# Shaping a nanobody against a head-to-tail stopper protein

The starting design is a nanobody (VHH) of 119 residues: QVQLVESGGGLVQAGGSLRLSCTASGRIDDDYIFAWFRQAPGKEREFLATVIWGSGSTYYMDSVKGRFTISRDKGKNTVYLQMDSLKPEDTAVYYCTAFDIVEEDLLYWGQGTQVTVSS

Its target is a head-to-tail stopper protein, or possibly one domain of it: MLTNVSGKTEPLFTRDGRPGTDSYGEPTDRLEWDTDRVPLRRARLERGPSIVRELEGMTLAEDEAVLIVLRRWEPNPASVRVETDRDVWTLTSTPIVRVSLASGTHSVAKLKRLKVTS

Predicted starting complex, target first:
Amino acid sequence: MLTNVSGKTEPLFTRDGRPGTDSYGEPTDRLEWDTDRVPLRRARLERGPSIVRELEGMTLAEDEAVLIVLRRWEPNPASVRVETDRDVWTLTSTPIVRVSLASGTHSVAKLKRLKVTS
Amino acid sequence: QVQLVESGGGLVQAGGSLRLSCTASGRIDDDYIFAWFRQAPGKEREFLATVIWGSGSTYYMDSVKGRFTISRDKGKNTVYLQMDSLKPEDTAVYYCTAFDIVEEDLLYWGQGTQVTVSS
């Protein structure tokens, strides 16, 4: 369920990809991405430009963001994209998994915008 | 344009080790993502390991976790795959790839290097 009642959380998705192959099983020079994207639940995207206090003063450029997922989330950065309704992002770090007595397990990754889609 | 050349493949007995190298020519941005794949005859290509050029962060598929180590040396423009505890099922052509996120969906591929693990 995607809700924006408070206006604070935008819908997030992942899309999986793989290197392309031709009809003979030979590699092409293209990635091929799944047609369908999958909702990324319990996640928040903090877009730049900003200094994000919740992220210990991290400075983000306009084309950067931090993704916070409220669980252990360790995708292969070469085969996943993070998408919103308006842009597509790639991981520029593998997620760091943090465990806290107060907040439980969460994962933090830095992203870079690949393109704007709308 | 980035060009990739793999080396270090060969014949090795089960339980042995090899280190593959992937040397890049051209300018490599911190946002480039390097990966190793392999393909055995009659099988689809399989992701093995990934390293992000700038951060050095790594990821491993379960099939190789604990046995293979990916790394990079920015000074030599080179990505490595250290392969230990090799098994006959590791026999394949190994390919290095790089993703140029500015050139969406475009992969740079090496020519591949053969690894053969005998029992």
């Amino acid at each position: 369920m995607l809700t924006n009642v408070s206006g604070k959380t935008e819908p997030l998705f992942t899309r999986d990809g793989r290197p392309g192959t031709d009809s003979y099983g030979e590699p092409t020079d293209r990635l091929e991405w799944d047609t369908d994207r999958v909702p990324l639940r319990r996640a928040r995207l903090e877009r730049g430009p900003s200094i994000v206090r919740e992220l210990e003063g991290m400075t983000l450029a306009e084309d950067e963001a931090v993704l916070i997922v409220l669980r252990r989330w360790e995708p292969n950065p070469a085969s996943v994209r993070v998408e919103t309704d308006r842009d597509v992002w790639t991981l520029t770090s593998t997620p760091i998994v943090r465990v806290s007595l107060a907040s439980g397990t969460h994962s933090v990754a830095k992203l870079k915008r690949l393109k704007v889609t709308s | 344009q980035v060009q990739l050349v793999e080396s270090g493949g060969g014949l090795v007995q089960a339980g042995g080790s090899l280190r593959l190298s992937c040397t890049a020519s051209g300018r490599i941005d911190d946002d480039y993502i390097f990966a190793w794949f392999r393909q055995a005859p009659g099988k689809e290509r399989e992701f093995l390991a990934t390293v992000i050029w700038g951060s050095g962060s790594t990821y491993y598929m379960d099939s190789v976790k604990g046995r293979f180590t990916i790394s990079r040396d920015k000074g030599k423009n080179t990505v490595y795959l250290q392969m230990d505890s090799l098994k006959p099922e590791d026999t394949a052509v190994y390919y290095c790839t790089a993703f140029d996120i500015v050139e969406e969906d475009l992969l740079y591929w090496g020519q591949g290097t053969q690894v053969t693990v005998s029992s």

Residues are numbered sequentially along each chain, not by an antibody scheme. Nothing here is measured in a laboratory: the structures are predicted, and every effect is judged from the modelled interface.

The nanobody's CDR2 lies against two target loops, P75–A78 and T92–S93–T94. CDR3 runs along target D29–L31, and its D105 forms a salt bridge with target R81. Framework residues F37, R45 and W109 cover target P19 and P27, while D31 of CDR1 pairs with target K112. Each candidate is built on the baseline, meaning the best design so far, and compared with it.

## Around the target's proline-rich loop

The first candidate is I33R+I52F. Binder I33 rests on target A78, and I52 lies against target P77, T92 and S93. The variant's predicted affinity comes out ahead of the starting design's, and it becomes the baseline. R33 keeps the A78 contact and adds a hydrogen bond to that residue's backbone. F52 keeps its predecessor's partners and also reaches target L91, while binder S57 and T58 gain hydrogen bonds to target T94. A broad ring plausibly fills the space between the two loops better, but either substitution could be responsible.

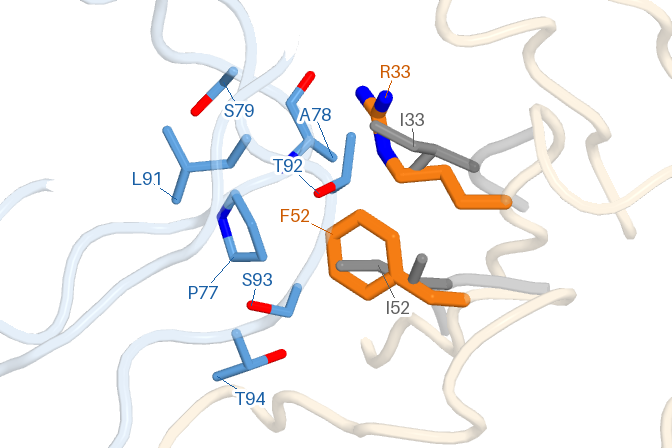
I33R+I52F beside target P77, A78 and L91–T94, with old side chains in gray, new ones in orange and target residues in blue. Only one of the repeated predictions is pictured each time, with dashes for its possible hydrogen bonds; only those that persist from model to model count as bonds in the text.

Next, F99R changes a CDR3 ring that leans on target L31. Against the target, this variant is predicted to perform far worse than the baseline. No reliable binding arrangement emerges, so there are no new contacts to examine. Exchanging a hydrophobic ring for a charged chain might be costly here, though the contacts cannot establish a cause.

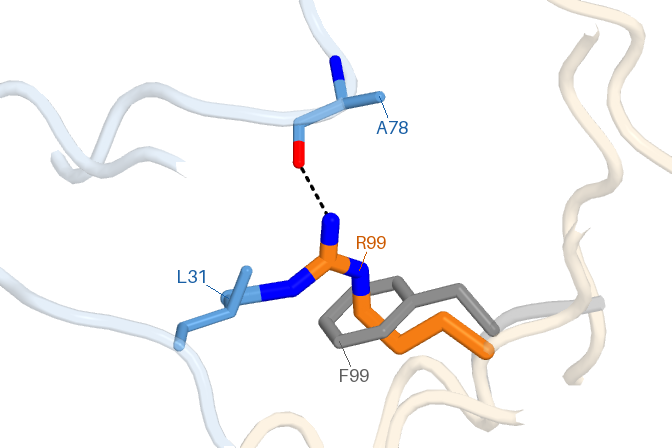
F99R with target L31 and A78.

Y59L replaces the CDR2 tyrosine that lies along target P75, N76 and P77. The binder with Y59L is expected to be much weaker than the baseline, and the model cannot place it with confidence. Aromatic rings stack well on prolines, and a shorter, branched leucine probably cannot cover the same stretch.

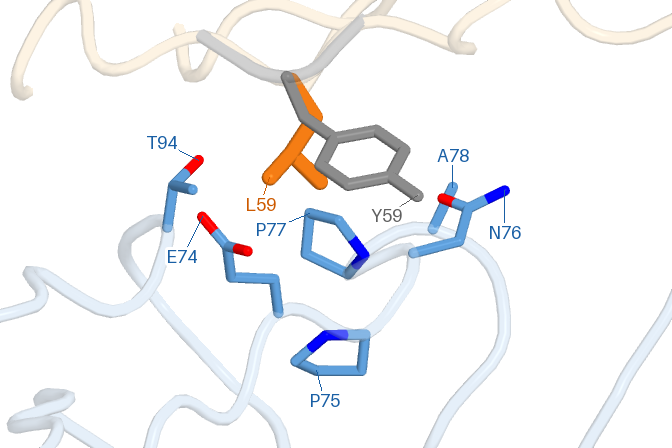
Y59L overlaid on the earlier design's pose, near target E74–A78 and T94.

## CDR1 and CDR2

D29S alters binder D29, a CDR1 residue with no lasting target contact. Its computed affinity comes out ahead of the baseline's, and the substitution is carried forward. Serine makes no lasting contact either, so the contacts do not explain the gain. An indirect effect on loop shape or charge is possible.

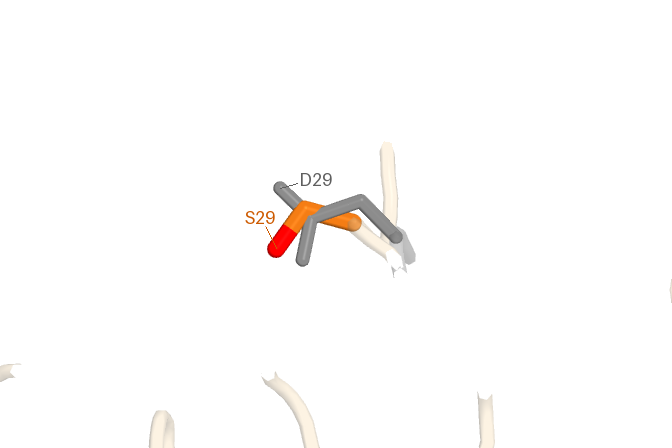
D29S, with no target residue close enough to be drawn.

In R33L+T58Y, two hydrogen-bonding residues change. Binder R33 touches target A78 and now bonds to T90 and the P77 backbone, while binder T58 bonds through its backbone to target T94. The variant is predicted to perform far worse than the baseline. L33 rests on target P77 and A78 without hydrogen bonds, and Y58 only grazes T94, although binder V102 gains a contact with target K112. The lost bonds may matter, but the pair does not reveal which substitution does the harm.

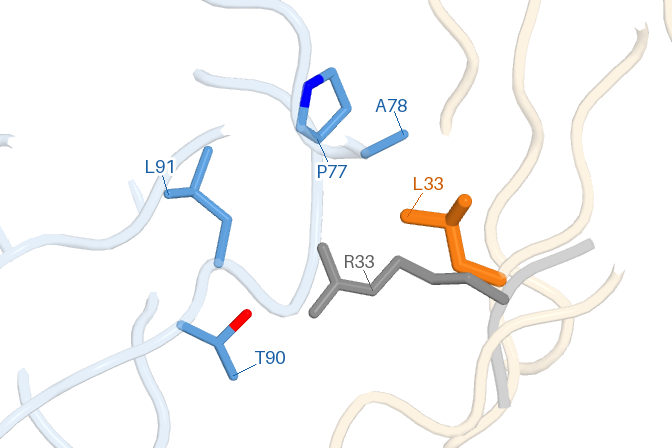
R33L with target P77, A78, T90 and L91.

F52M+S57Q changes two CDR2 residues. F52 covers target P77 and L91–S93, and S57 touches target S93 and hydrogen-bonds to T94. This binder is expected to be much weaker than the baseline, and no dependable complex is found. Methionine lacks the flat face of a ring, and glutamine may be too long for serine's close bonds. Either could account for the result.

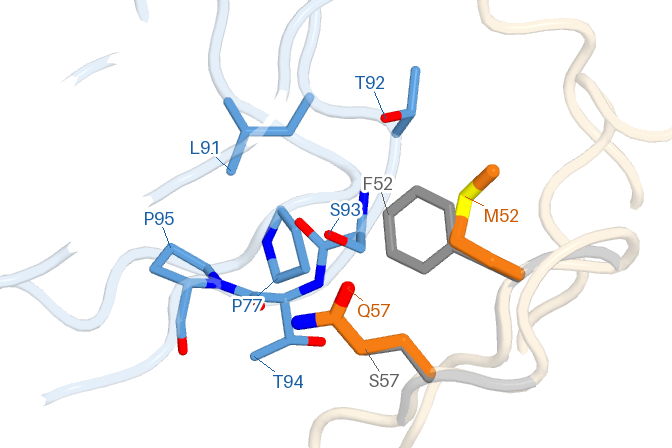
F52M+S57Q overlaid on the earlier design's pose, near target P77 and L91–P95.

Y59D puts an acidic residue in place of the tyrosine on target P75–P77. Its predicted affinity falls far behind the baseline's, with no well-defined placement on the target. Since both a hydrophobic and a charged replacement fare badly, the likely common cause is the missing ring.

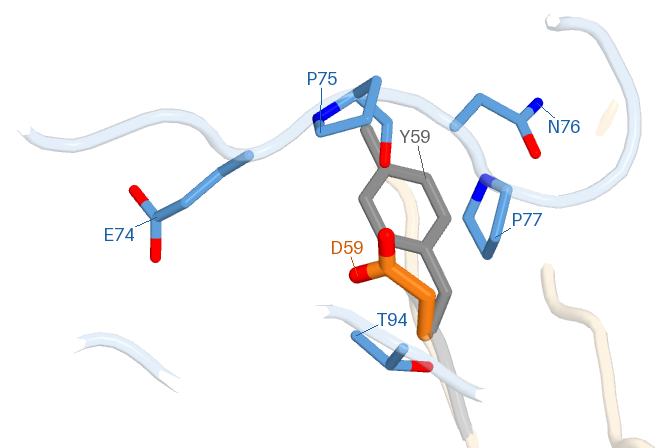
Y59D overlaid on the earlier design's pose, near target E74–P77 and T94.

## CDR3 and the neighboring loops

L106T shortens a CDR3 leucine that lies against target D29. The variant is predicted to perform worse than the baseline. Threonine only brushes D29, which suggests that leucine's reach and nonpolar bulk are useful even beside a charged residue.

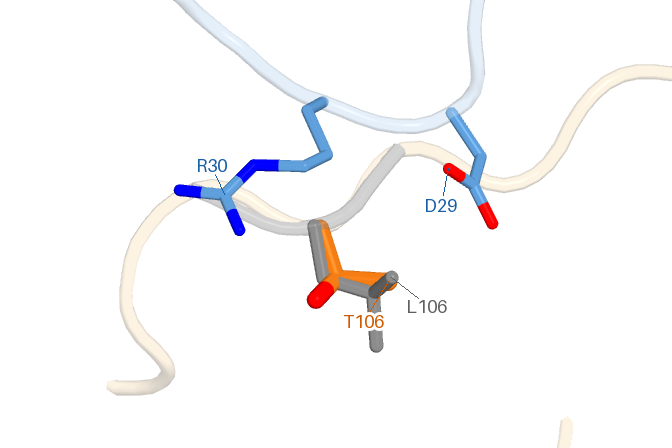
L106T with target D29 and R30.

F52A+I101P changes the ring over target P77 and L91–S93 together with the CDR3 isoleucine on target T90. The resulting binder is expected to be much weaker than the baseline, and its position on the target is unresolved. Alanine removes most of a large side chain, while proline restricts the backbone and removes an amide hydrogen. Both are plausible costs, and this candidate cannot separate them.

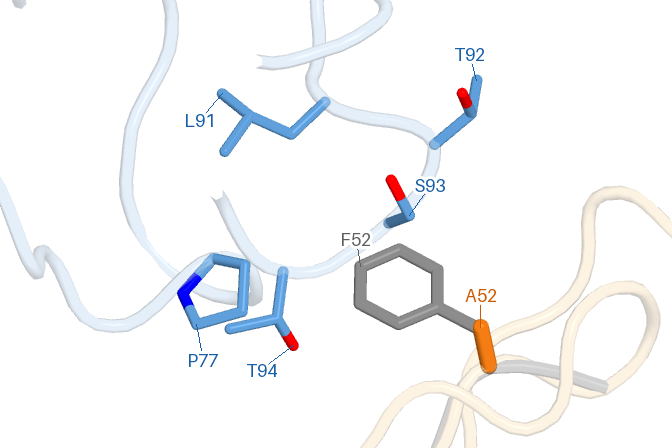
F52A overlaid on the earlier design's pose, near target P77 and L91–T94.

F99R is now tried on the baseline that carries D29S, where F99 still leans on target L31. Its predicted affinity comes out ahead, and it becomes the baseline. R99 preserves the L31 contact and adds a hydrogen bond to the target A78 backbone. Elsewhere, R33 loses its bond to target P77, and L107 loses some contact with target D29 and L31.

Arginine can lay its hydrocarbon stem on a leucine while its tip bonds to a backbone carbonyl, which may be the advantage. Yet the earlier F99R candidate differs only at binder position 29, away from the interface. The contacts do not explain the reversal, so the benefit is best regarded as dependent on context.

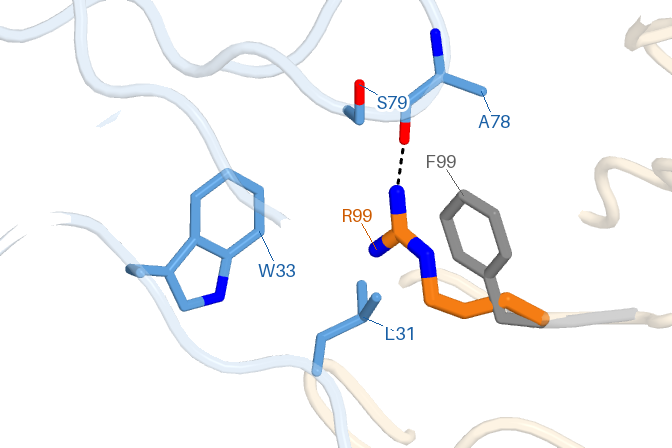
F99R with target L31, W33, A78 and S79.

E103K reverses the charge of a CDR3 residue that has no persistent target contact. The variant is predicted to perform far worse than the baseline, and the model settles on no convincing complex. With no direct interaction to lose, the contacts offer no explanation.

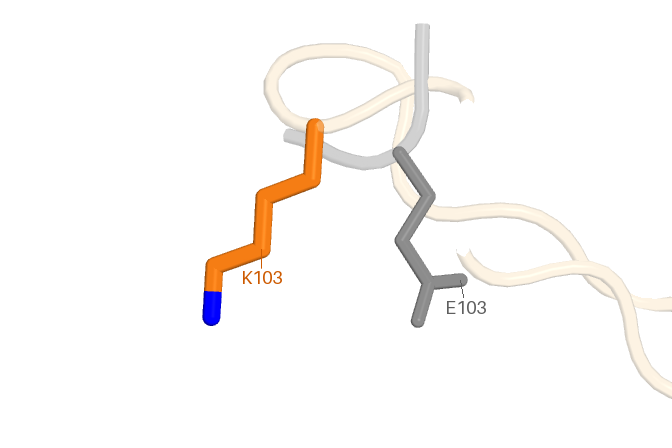
E103K, with no target residue close enough to be drawn.

D31Q+T50F alters binder D31, which at this stage only grazes target K112, and binder T50, which sits against target P77 and A78. This binder is expected to be much weaker than the baseline, and it docks differently. Q31 lies on K112, while F50 meets target P19, D29, L31 and A78. The bulky ring may force the shift, though the loss of D31's charge could contribute. Touching more residues is no advantage in itself.

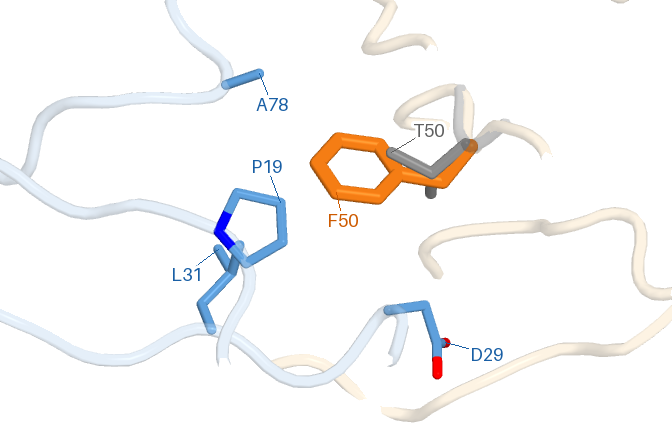
T50F with the old binder overlaid on the new pose, near target P19, D29, L31 and A78.

F52L+Y59N removes two CDR2 rings, F52 from target P77, T92 and S93, and Y59 from target P75–P77. The computed affinity lands far behind the baseline's, and no trustworthy arrangement is obtained. This fits a need for aromatic cover around P77, without showing each ring's share.

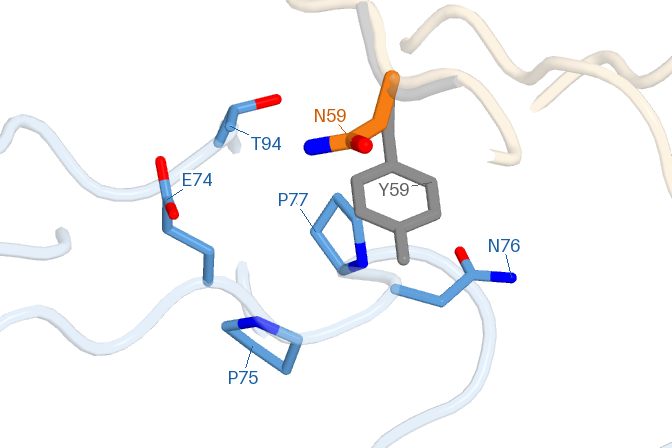
Y59N overlaid on the earlier design's pose, near target E74–P77 and T94.

R33L+E103K combines two substitutions seen before. Binder R33 currently touches target A78 and bonds to T90 and the L91 backbone, while E103 has no lasting partner. The variant is predicted to perform better than the baseline, and both substitutions are kept. L33 retains the A78 contact, and K103 stays clear of the target. CDR3 gains contacts, with I101 on target T92, V102 on K112 and L107 on D29.

Each substitution has previously appeared in a much poorer candidate, so neither is favorable in every setting. One possibility is charge balance: with R99 present, E103K alone makes the binder more positive, and removing R33 partly offsets that. Closer CDR3 contact may also help, but neither explanation is demonstrated.

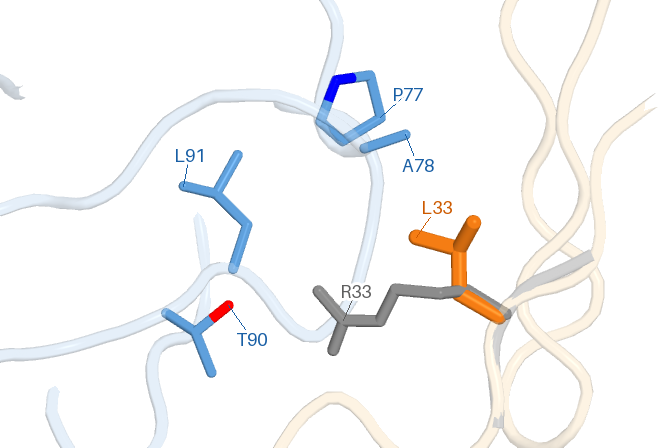
R33L with target P77, A78, T90 and L91.

## The nonpolar contacts of CDR2 and CDR3

F52A, this time alone, trims the ring that spans target P77 and L91–S93. The binder is expected to be much weaker than the baseline. Alanine retains only a faint contact with T92. Because the change is isolated, it gives direct support to the inference that position 52 needs a large side chain bridging the two target loops.

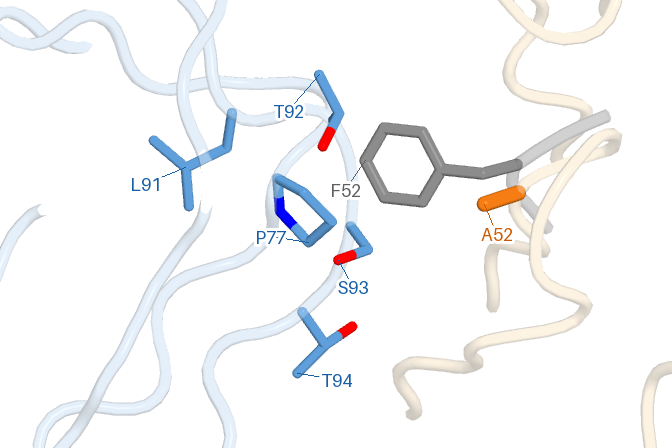
F52A with target P77 and L91–T94.

I101L+L106E changes binder I101, on target T90 and T92, and binder L106, on target D29. Its predicted affinity comes out behind the baseline's. L101 only skims target T90, L91 and L114, and E106 hardly reaches D29. Leucine branches farther from the backbone than isoleucine and may fit the threonines less well. Glutamate may be repelled by D29, and it loosens that contact much as threonine does. The two effects remain entangled.

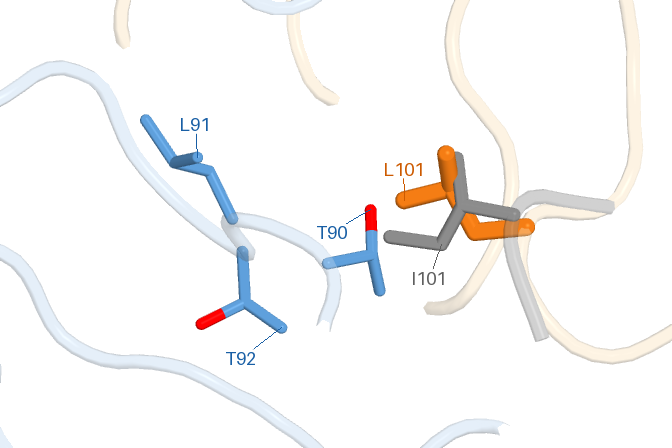
I101L with target T90, L91 and T92.

L107A shrinks a CDR3 leucine that nestles among target P19, D29, R30 and L31 and shares a backbone hydrogen bond with D29. The variant is predicted to perform far worse than the baseline. A107 keeps the bond and the D29 contact but loses the other partners. Binder F37, R45 and T50 also lose their contacts with target P19, P27 and P77, respectively. The leucine side chain therefore appears to seat the surrounding interface in a way the backbone bond alone cannot.

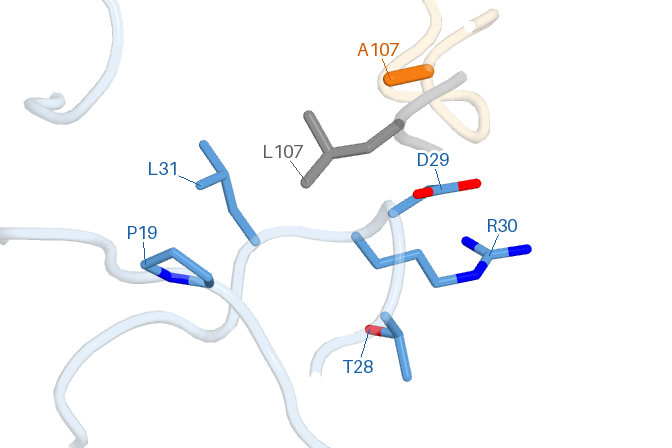
L107A with target P19 and T28–L31.

## What the target favors

The best design is the baseline established by R33L+E103K: QVQLVESGGGLVQAGGSLRLSCTASGRISDDYLFAWFRQAPGKEREFLATVFWGSGSTYYMDSVKGRFTISRDKGKNTVYLQMDSLKPEDTAVYYCTARDIVKEDLLYWGQGTQVTVSS

It differs from the start by D29S+I33L+I52F+F99R+E103K. Its predicted binding is far better than the starting design's, and its interface is modelled with confidence.

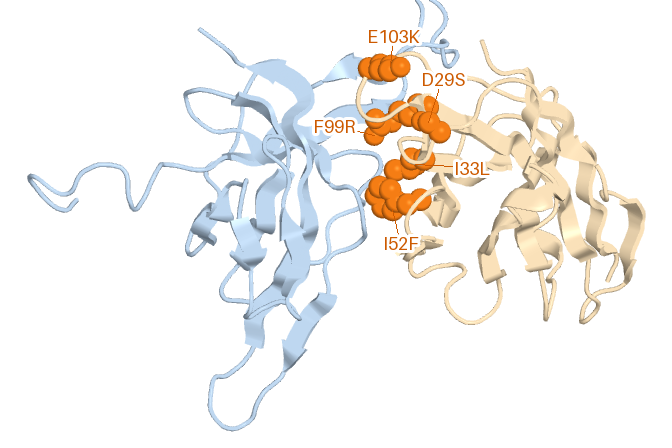
The whole final complex, with the target in pale blue, the binder in pale orange and the side chains that differ from the start as orange spheres.

The predictions favor aromatic rings around target P77, with F52 bridging to L91–S93 and Y59 lying along P75–P77. In CDR3 they favor leucine at 107, among target P19 and D29–L31, and at 106, against D29. More tentatively, since these are changed only in pairs, they support keeping isoleucine at 101 and small polar residues at 50 and 57.

Binder D105 bonds to target L31, W33 and R81, and framework F37, R45 and W109 cover target P19, P27 and T28. These contacts are present in both the starting and final designs, but are not tested by substitution. R99, spanning target L31 and A78, and L33, on A78, suit the final combination, as do the noncontacting S29 and K103. Changes at 33, 99 and 103 are best reassessed in each new background.

The predictions argue against removing the CDR2 rings or shrinking the CDR3 leucines, and suggest caution with added bulk at 50, 57 or 58 and with proline at 101.